Target, the bacterial type IV pilus assembly protein PilZ: MAQTTLSNDSIPVTEPMDSAAAPRPSVMSLSIRDKSSLHAAYMAFVDGGGLFIPTARPARLGDEIYALLSLMDEPGRMPVPGSVCWITPAGVPGRPQGIGVRFARNEAGEQARVRIETLLGGTQKAERVTHTI

Starting binder, a 71-residue minibinder: MSEETREQLRELRRIHRRNMRFLRRKYSERERELRRQGLIEEAKSFRAYARQQLRFLEEMYRENREILESL

Co-folded model of the target and the binder:
């Protein structure tokens, strides 16, 4: 009988982190310690809200990102899912290198938008320069 | 140019159109609110600010587009 018995080699499952690897969203941390810094990072021109994260890490538009936000006096970190909607390369005068993340159109993204806009007071500070617009 | 770059340019344009449409609506509504409150000089000042911001968003889009096209 040359049918080698493959049945005795029921190999344990490989951890699902490898060949089924749809890319997981990158996780990026951002700590914002005061209102001025929050205003500089907030992308109020983005529908649904967005947040600029200074970084030298390469990224592509549309990449999925989980931002872990540590906001000044709030306990814990707020996970904010989103996607890359903006890229500032190195060397742009007056602008830090980094990426902008549009908040996901779901409960977590909406909670992040509402919370940030509440902390900013809801009014536009047109005179203050931001990292983007 | 690679297909990857073409996809990124399409995404950039789609994002830019969404942001421009949203920002124009947001600015238009803010100007109308100032006028409804009788704050006419503030509305004029805001309109000038809004035009400047829309031009800057357009400039940033063009710069990002040129960067992608150079890859």
């Amino acid at each position: 009988m040359a049918q080698t018995t493959l049945s005795n080699d029921s190999i344990p499952v490989t951890e699902p982190m490898d060949s089924a690897a749809a890319p997981r969203p990158s996780v990026m941390s951002l700590s914002i310690r005061d209102k001025s810094s929050l205003h500089a990072a907030y992308m109020a021109f983005v529908d649904g809200g967005g947040l600029f994260i200074p970084t030298a890490r390469p990224a592509r538009l549309g990449d999925e990102i989980y931002a872990l936000l540590s906001l000044m006096d709030e306990p814990g970190r707020m996970p904010v899912p989103g996607s890359v909607c903006w890229i500032t390369p190195a060397g742009v005068p007056g602008r830090p290198q980094g990426i902008g993340v549009r908040f996901a159109r779901n409960e977590a993204g909406e909670q992040a938008r509402v919370r940030i806009e509440t902390l900013l007071g809801g009014t536009q500070k047109a005179e203050r320069v931001t990292h983007t617009i | 140019m690679s297909e990857e770059t073409r996809e990124q340019l399409r995404e950039l344009r789609r994002i830019h159109r969404r942001n421009m449409r949203f920002l124009r609506r947001k600015y238009s509504e803010r100007e109308r609110e100032l006028r409804r409150q009788g704050l006419i000089e503030e509305a004029k000042s805001f309109r000038a600010y809004a035009r400047q911001q829309l031009r800057f968003l357009e400039e940033m889009y063009r710069e990002n587009r040129e960067i992608l096209e150079s890859l």

The site spans a PilZ loop from Ala44 to Asp47, a second loop carrying Arg60 and Leu61, strand residues including Cys85, Trp86 and Arg102, the loop residue Pro89, and the tail ending at Ile133. The binder meets it with two helices. All structures and changes in binding described here are computed, not measured.

Each mutant is built on the best design so far, initially the starting binder, and is compared with it. Substitutions are always in the binder and are discarded unless described as carried forward.

## Mutant 1: positions 11 and 23

In helix 1, Glu11 to Pro is combined with Leu23 to Tyr. Glu11 rests against target Leu61, and Leu23 against target Phe45. If both are introduced, binding is predicted to weaken greatly.

No reliable pose emerges. Proline lacks the backbone NH needed for helical hydrogen bonding, and tyrosine may crowd Phe45, so either could be responsible.

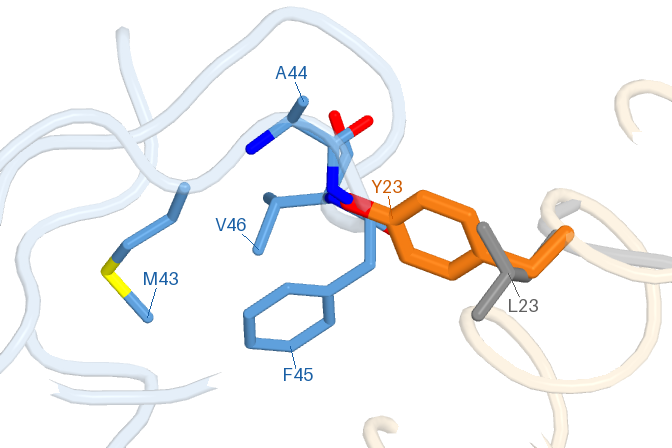
Leu23 to Tyr, laid onto the earlier pose beside target Met43 to Val46, with the old side chain gray, the new one orange and target residues blue. The close-ups each come from a single predicted structure, whose polar contacts are dashed; only those that persist from model to model count as bonds in the text.

## Mutant 2: positions 64 and 68

Asn64 to Gln and Leu68 to Asp both lie in helix 2. Asn64 grazes target Ile87, while Leu68 has no persistent target contact. This mutant is predicted to bind far less tightly than the best design so far.

It cannot be placed with confidence, and the original contacts do not explain why. Aspartate is a poor helix former and might disturb the binder's own fold.

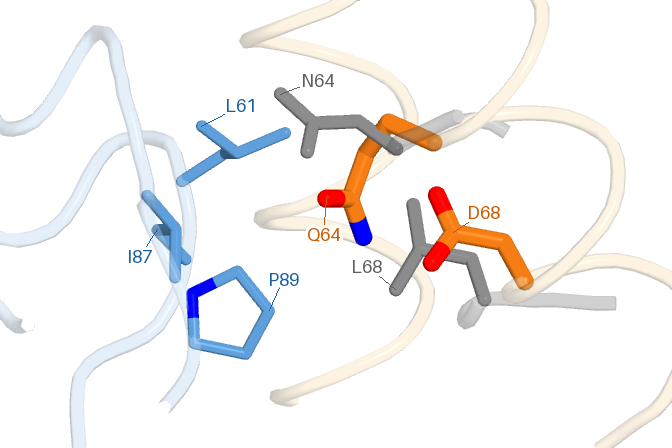
Asn64 to Gln and Leu68 to Asp, laid onto the earlier pose near target Leu61, Ile87 and Pro89.

## Mutant 3: positions 22 and 53

Phe22 to Gly removes a helix 1 ring lying across target Phe45, Val46 and Asp47. Gln53 to Ala shortens a helix 2 residue that brushes target Ile133. The predicted affinity trails that of the best design so far by a wide margin.

Neither new residue holds a steady contact, and the binder shifts. Its Arg18 and Asn19 gain polar bonds to target Asp47, but several helix 1 contacts with target Arg60 and Leu61 disappear. Lost packing and glycine's flexibility are plausible causes.

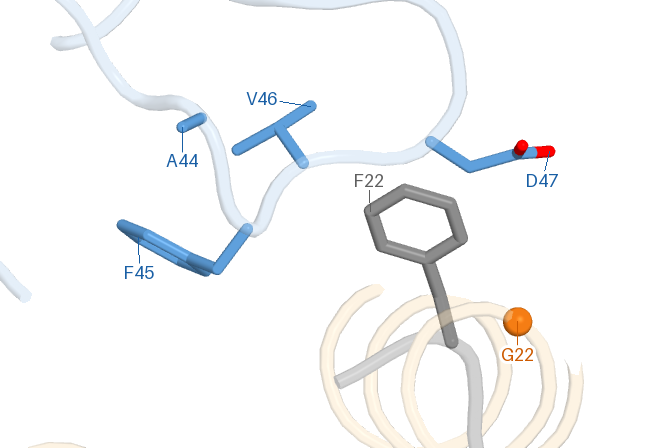
Phe22 to Gly beside target Ala44, Phe45, Val46 and Asp47.

## Mutant 4: position 57

Leu57 to Ser changes a helix 2 residue that sits against both Phe45 and Ile133 of the target. The mutant probably binds much worse, according to the prediction.

Serine only just reaches Phe45, and the pose moves. Despite new contacts elsewhere, binder Phe22 also loses its hold on Phe45. A small polar group seems unable to replace leucine between two hydrophobic target residues.

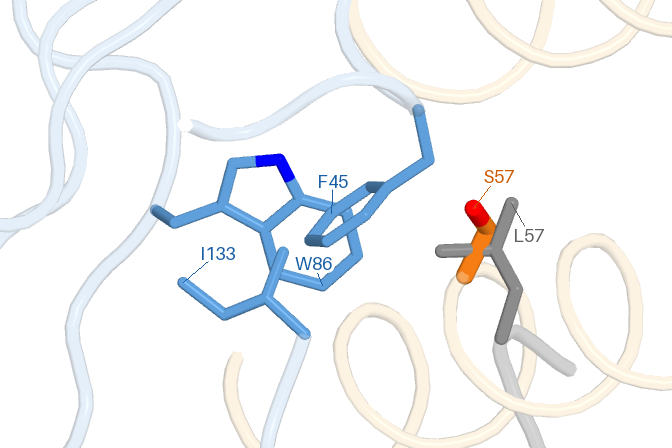
Leu57 to Ser among target Phe45, Trp86 and Ile133.

## Mutant 5: positions 8 and 49

Gln8 to Leu is paired with Tyr49 to Phe. Gln8, in helix 1, lies against target Arg60 and Leu61 and hydrogen-bonds to the Leu61 backbone; Tyr49, in helix 2, touches target Ala126. The expected effect on affinity is strongly detrimental.

The complex has no dependable pose. Leucine cannot form the side-chain hydrogen bond, which is a likely explanation, although the loss of the tyrosine hydroxyl is not tested separately.

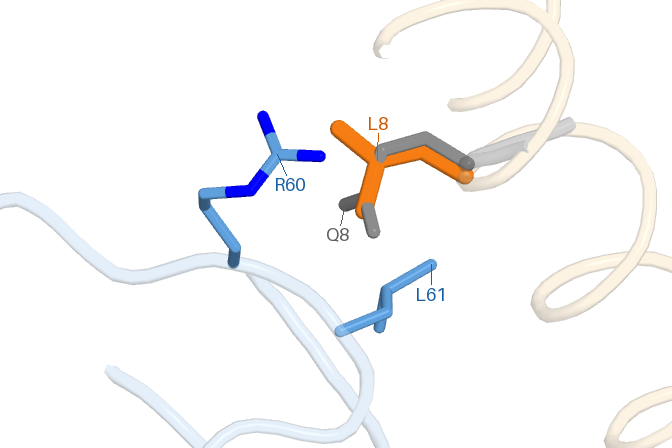
Gln8 to Leu, laid onto the earlier pose beside target Arg60 and Leu61.

## Mutant 6: position 4

Glu4 to Asp shortens an acidic residue near the start of helix 1 that packs against target Arg60 and forms a salt bridge with it. The modelled interaction is preserved at about the same strength.

Aspartate keeps the salt bridge but loses the packing, which apparently matters little here.

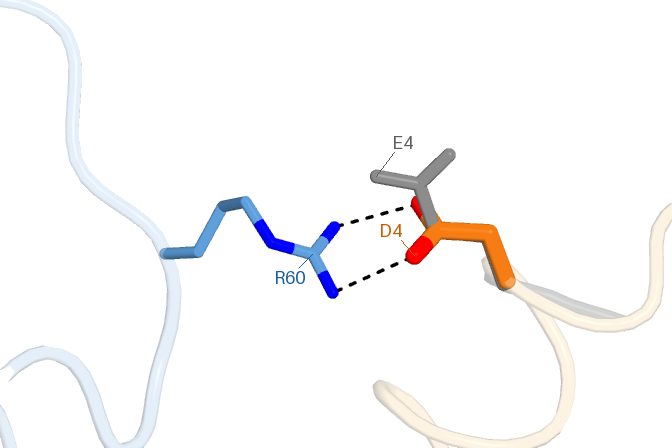
Glu4 to Asp beside target Arg60.

## Mutant 7: positions 8 and 23

Gln8 to Glu alters the hydrogen-bond partner of the target's Leu61 backbone, and Leu23 to Glu alters a neighbor of target Phe45. With both in place, binding is expected to weaken sharply.

No trustworthy pose is found. Glutamate resembles glutamine in shape but cannot ordinarily donate a hydrogen bond, and at position 23 it would put a charge against a nonpolar ring. Either could account for the result.

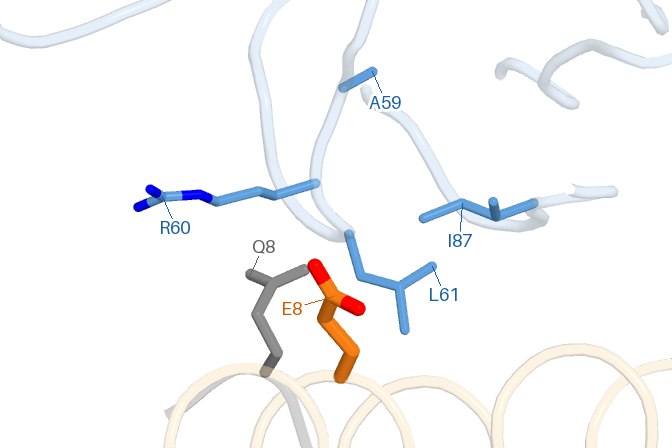
Gln8 to Glu near target Ala59, Arg60, Leu61 and Ile87.

## Mutant 8: position 53

Gln53 to Ala is now made alone, at the light contact with target Ile133. The mutant is predicted to bind less tightly than the best design so far.

Alanine still skims Ile133, so the contacts offer little explanation, though a longer polar side chain may suit the end of the target chain. The loss is smaller than in mutant 3, suggesting that Phe22 to Gly adds a penalty there.

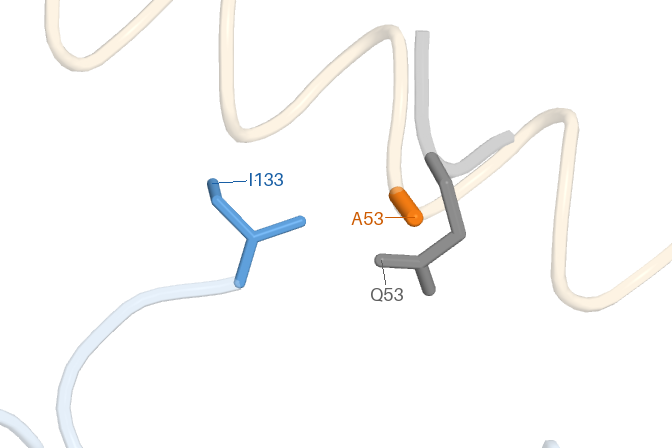
Gln53 to Ala beside target Ile133.

## Mutant 9: positions 19 and 56

Asn19 to Ser accompanies Phe56 to His. Asn19, in helix 1, contacts target Phe45 and Val46, and Phe56, in helix 2, leans on target Ile133. The computed affinity falls below that of the best design so far.

Both replacements make only marginal contact with those partners. Binder Arg18 also stops packing against target Arg102 and approaches the like-charged target Arg105. Looser packing at either substituted position could underlie the decline.

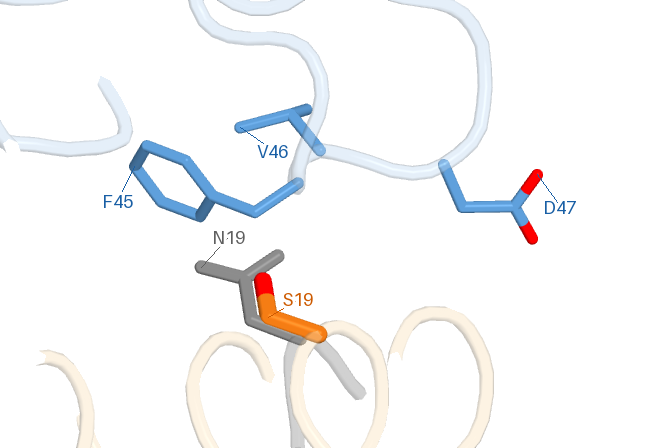
Asn19 to Ser beside target Phe45, Val46 and Asp47.

## Mutant 10: position 18

Arg18 to Trp replaces a helix 1 residue that touches target Asp47 and Arg102, the latter despite their shared positive charge. The prediction is that this mutant binds far worse.

No pose is well supported. Although tryptophan removes the like-charge pairing, its rigid bulk may fit poorly between charged residues that a flexible arginine can accommodate.

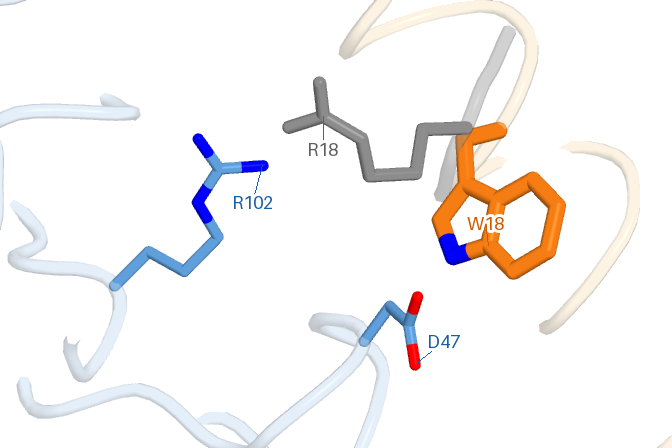
Arg18 to Trp near target Asp47 and Arg102.

## Mutant 11: position 67

Ile67 to Tyr changes the residue near the end of helix 2 that rests on target Pro89. The predicted effect on affinity is beneficial, and Tyr67 is carried forward.

Tyrosine keeps the Pro89 contact, while binder Asn19 loses its packing against target Val46. Aromatic rings often stack well on proline, and tyrosine also suits a helix somewhat differently from branched isoleucine; the stacking is the more direct candidate for the gain.

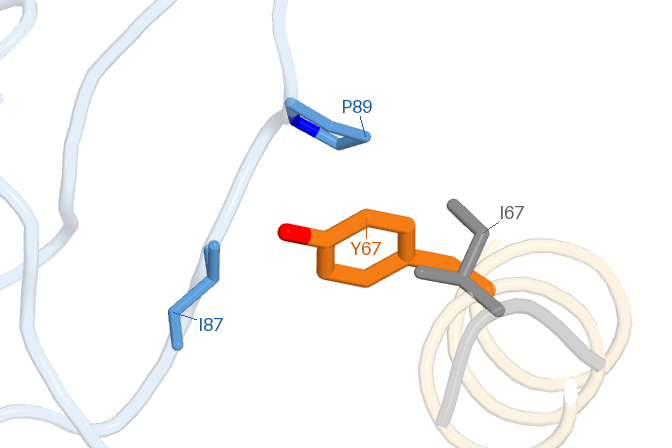
Ile67 to Tyr beside target Ile87 and Pro89.

## Mutant 12: positions 12 and 19

Leu12 to Met and Asn19 to Phe both fall in helix 1, where Leu12 touches target Leu61 and Asn19 touches target Phe45. The modelled interaction is greatly weakened.

The binder adopts a different pose, with Met12 against target Phe45, Trp86 and Ile133, and Phe19 against target Arg95. Phenylalanine may be too large for the original arrangement, but methionine could also contribute.

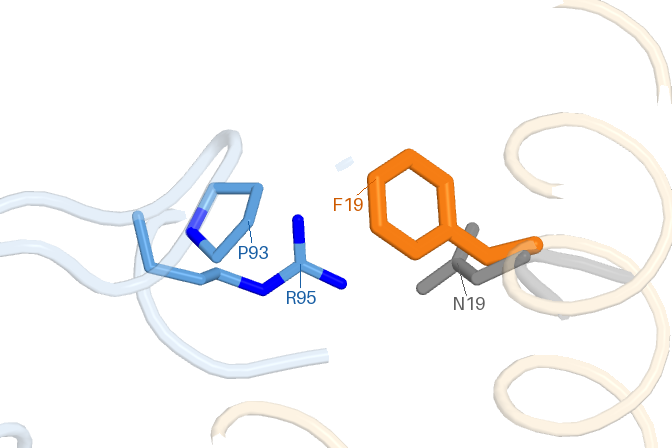
Asn19 to Phe near target Pro93 and Arg95, with the old binder laid onto the new pose.

## Mutant 13: positions 23 and 53

Leu23 to Ile is combined with Gln53 to Asn. Leu23 contacts target Phe45, and in the best design so far Gln53 hydrogen-bonds to the backbone of target Ile133. If these substitutions are introduced, binding is predicted to weaken.

Ile23 still meets Phe45, but Asn53 loses the hydrogen bond and hardly reaches Ile133. Binder Phe56 takes over from binder Met60 against target Arg95. Shortening position 53 is a plausible cause, consistent with mutant 8, though Ile23 is not excluded.

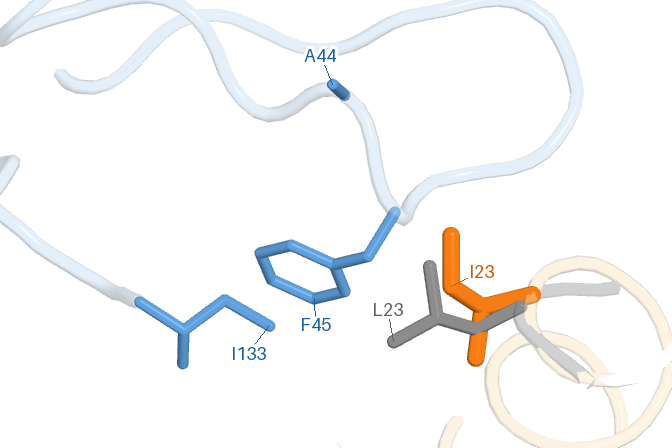
Leu23 to Ile near target Ala44, Phe45 and Ile133.

## Mutant 14: position 4

Glu4 to Met removes the charge that pairs with target Arg60. This mutant is expected to bind about as tightly as the best design so far.

Methionine retains the packing without the salt bridge, the reverse of aspartate. Neither interaction appears essential by itself, perhaps because this edge of the interface is exposed to water.

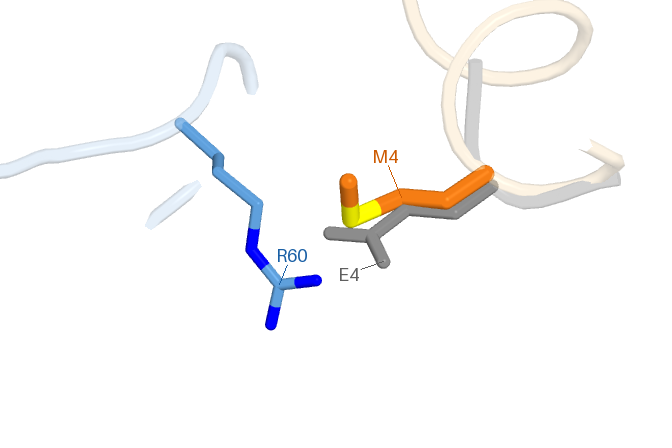
Glu4 to Met beside target Arg60.

## Mutant 15: positions 22 and 26

Phe22 to Met and Lys26 to Tyr lie a turn apart in helix 1. Phe22 covers target Phe45 to Asp47, and Lys26 hydrogen-bonds to the backbone of target Ala44. The predicted affinity lags far behind that of the best design so far.

The mutant has no convincing placement. Tyrosine may fail to reproduce the lysine hydrogen bond, and methionine may pack less firmly than the ring; their effects cannot be separated.

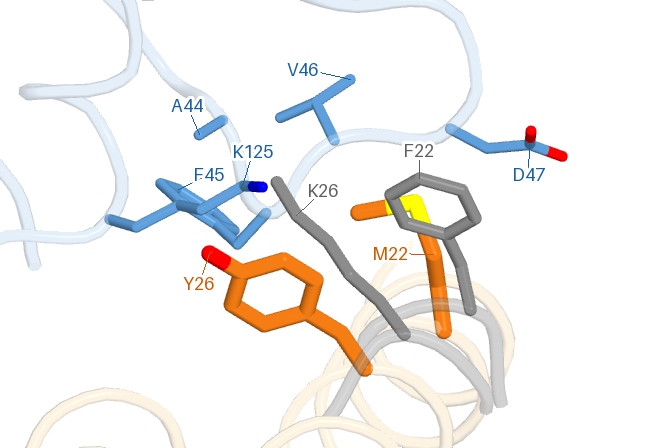
Phe22 to Met and Lys26 to Tyr near target Ala44 to Asp47 and Lys125.

## Mutant 16: positions 8 and 22

Gln8 to Phe and Phe22 to Val alter the helix 1 contacts with the target's Arg60–Leu61 and Phe45–Asp47 loops, respectively. The mutant probably binds much worse, judging by the model.

In a different pose, Phe8 lies against target Phe45 and Ile133, and Val22 has no lasting contact. Losing the glutamine hydrogen bond, together with reach at position 22, may release helix 1 from both loops.

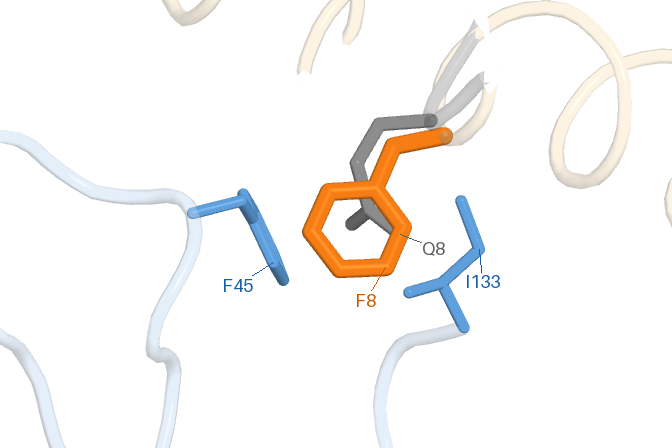
Gln8 to Phe near target Phe45 and Ile133, with the old binder laid onto the new pose.

## Mutant 17: positions 53 and 64

Gln53 to Lys and Asn64 to Gln lengthen two helix 2 side chains. Gln53 hydrogen-bonds to the backbone of target Ile133, while Asn64 only brushes target Ile87. The expected effect on affinity is favorable, and both substitutions are carried forward.

Lys53 keeps the hydrogen bond and adds packing against Ile133, whose terminal carboxylate may suit a positive charge. Gln64 lies against target Trp86 and Ile87 and hydrogen-bonds to the Ile87 backbone. Binder Met60 gains contact with target Thr88 and Val92, and binder Glu63 with Val92.

Greater reach probably seats helix 2 more closely, but neither substitution can be credited alone. The result also points toward Leu68 to Asp as the problem in mutant 2, although the background differs.

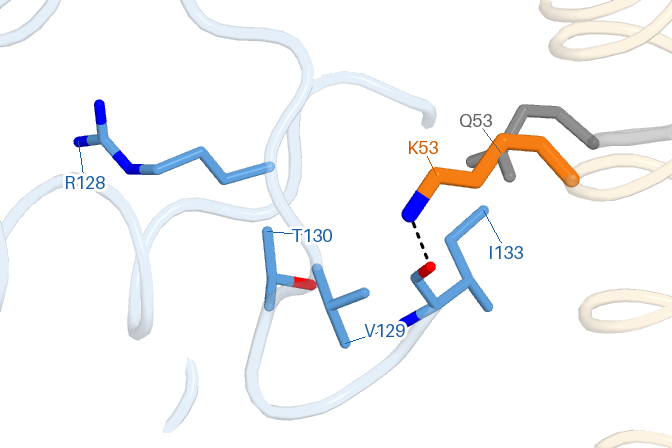
Gln53 to Lys near target Arg128, Val129, Thr130 and Ile133.

## Mutant 18: position 22

Phe22 to Leu replaces the ring spanning target Phe45, Val46 and Asp47. The modelled interaction is maintained at about the same strength, and Phe22 is retained.

Leucine packs only against Asp47, and binder Arg18 moves its packing from target Arg102 to Asp47. An aromatic ring thus seems dispensable here, at least with the added helix 2 contacts in place.

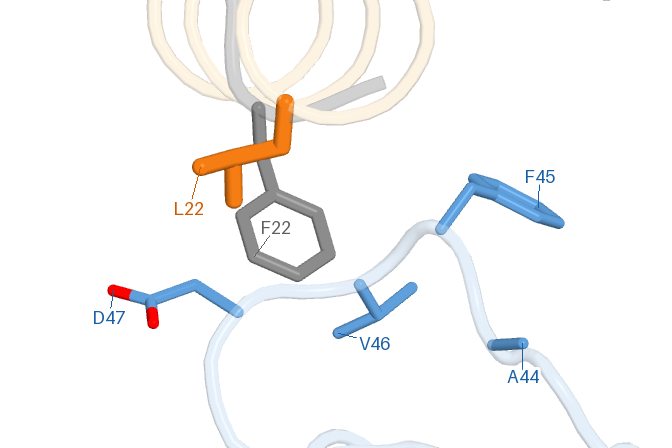
Phe22 to Leu beside target Ala44, Phe45, Val46 and Asp47.

## The resulting design

The best design overall is mutant 17: MSEETREQLRELRRIHRRNMRFLRRKYSERERELRRQGLIEEAKSFRAYARQKLRFLEEMYREQREYLESL

It differs from the start by Gln53 to Lys, Asn64 to Gln and Ile67 to Tyr. It is predicted to bind far better than the starting binder, with a confidently modelled interface.

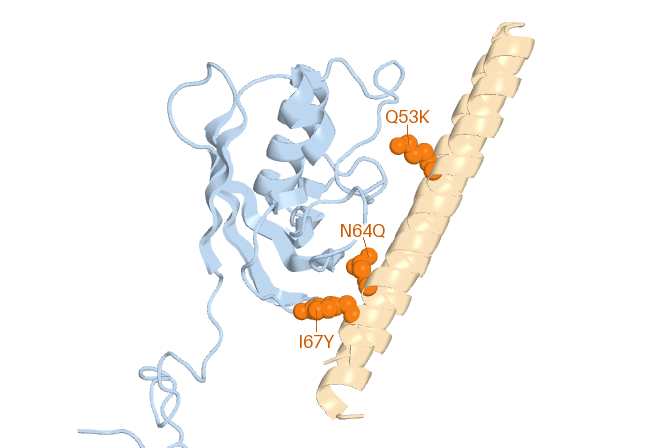
The whole final complex, with the target pale blue, the binder pale orange and the side chains that differ from the start as orange spheres.

## What the predictions favor

The predictions favor a hydrophobic center around target Phe45, Trp86 and Ile133, covered by binder Leu23, Phe56, Leu57 and Met60. Leu57 has the most direct support. Position 22 accepts phenylalanine or leucine, while binder Leu12 and Ile15 cover target Leu61.

Around this center, they favor long polar side chains that reach the target backbone: Gln8 to Leu61, Lys26 to Ala44, Lys53 to Ile133 and Gln64 to Ile87. Much of this evidence comes from paired substitutions. Tyrosine is preferred to isoleucine at position 67, against target Pro89, and position 4 accepts glutamate, aspartate or methionine.

The single substitutions to avoid are serine at 57, alanine at 53 and tryptophan at 18. The paired ones also argue, less directly, against replacing Gln8 or Asn19, placing a charge at 23 or 68, and introducing proline or glycine into helix 1.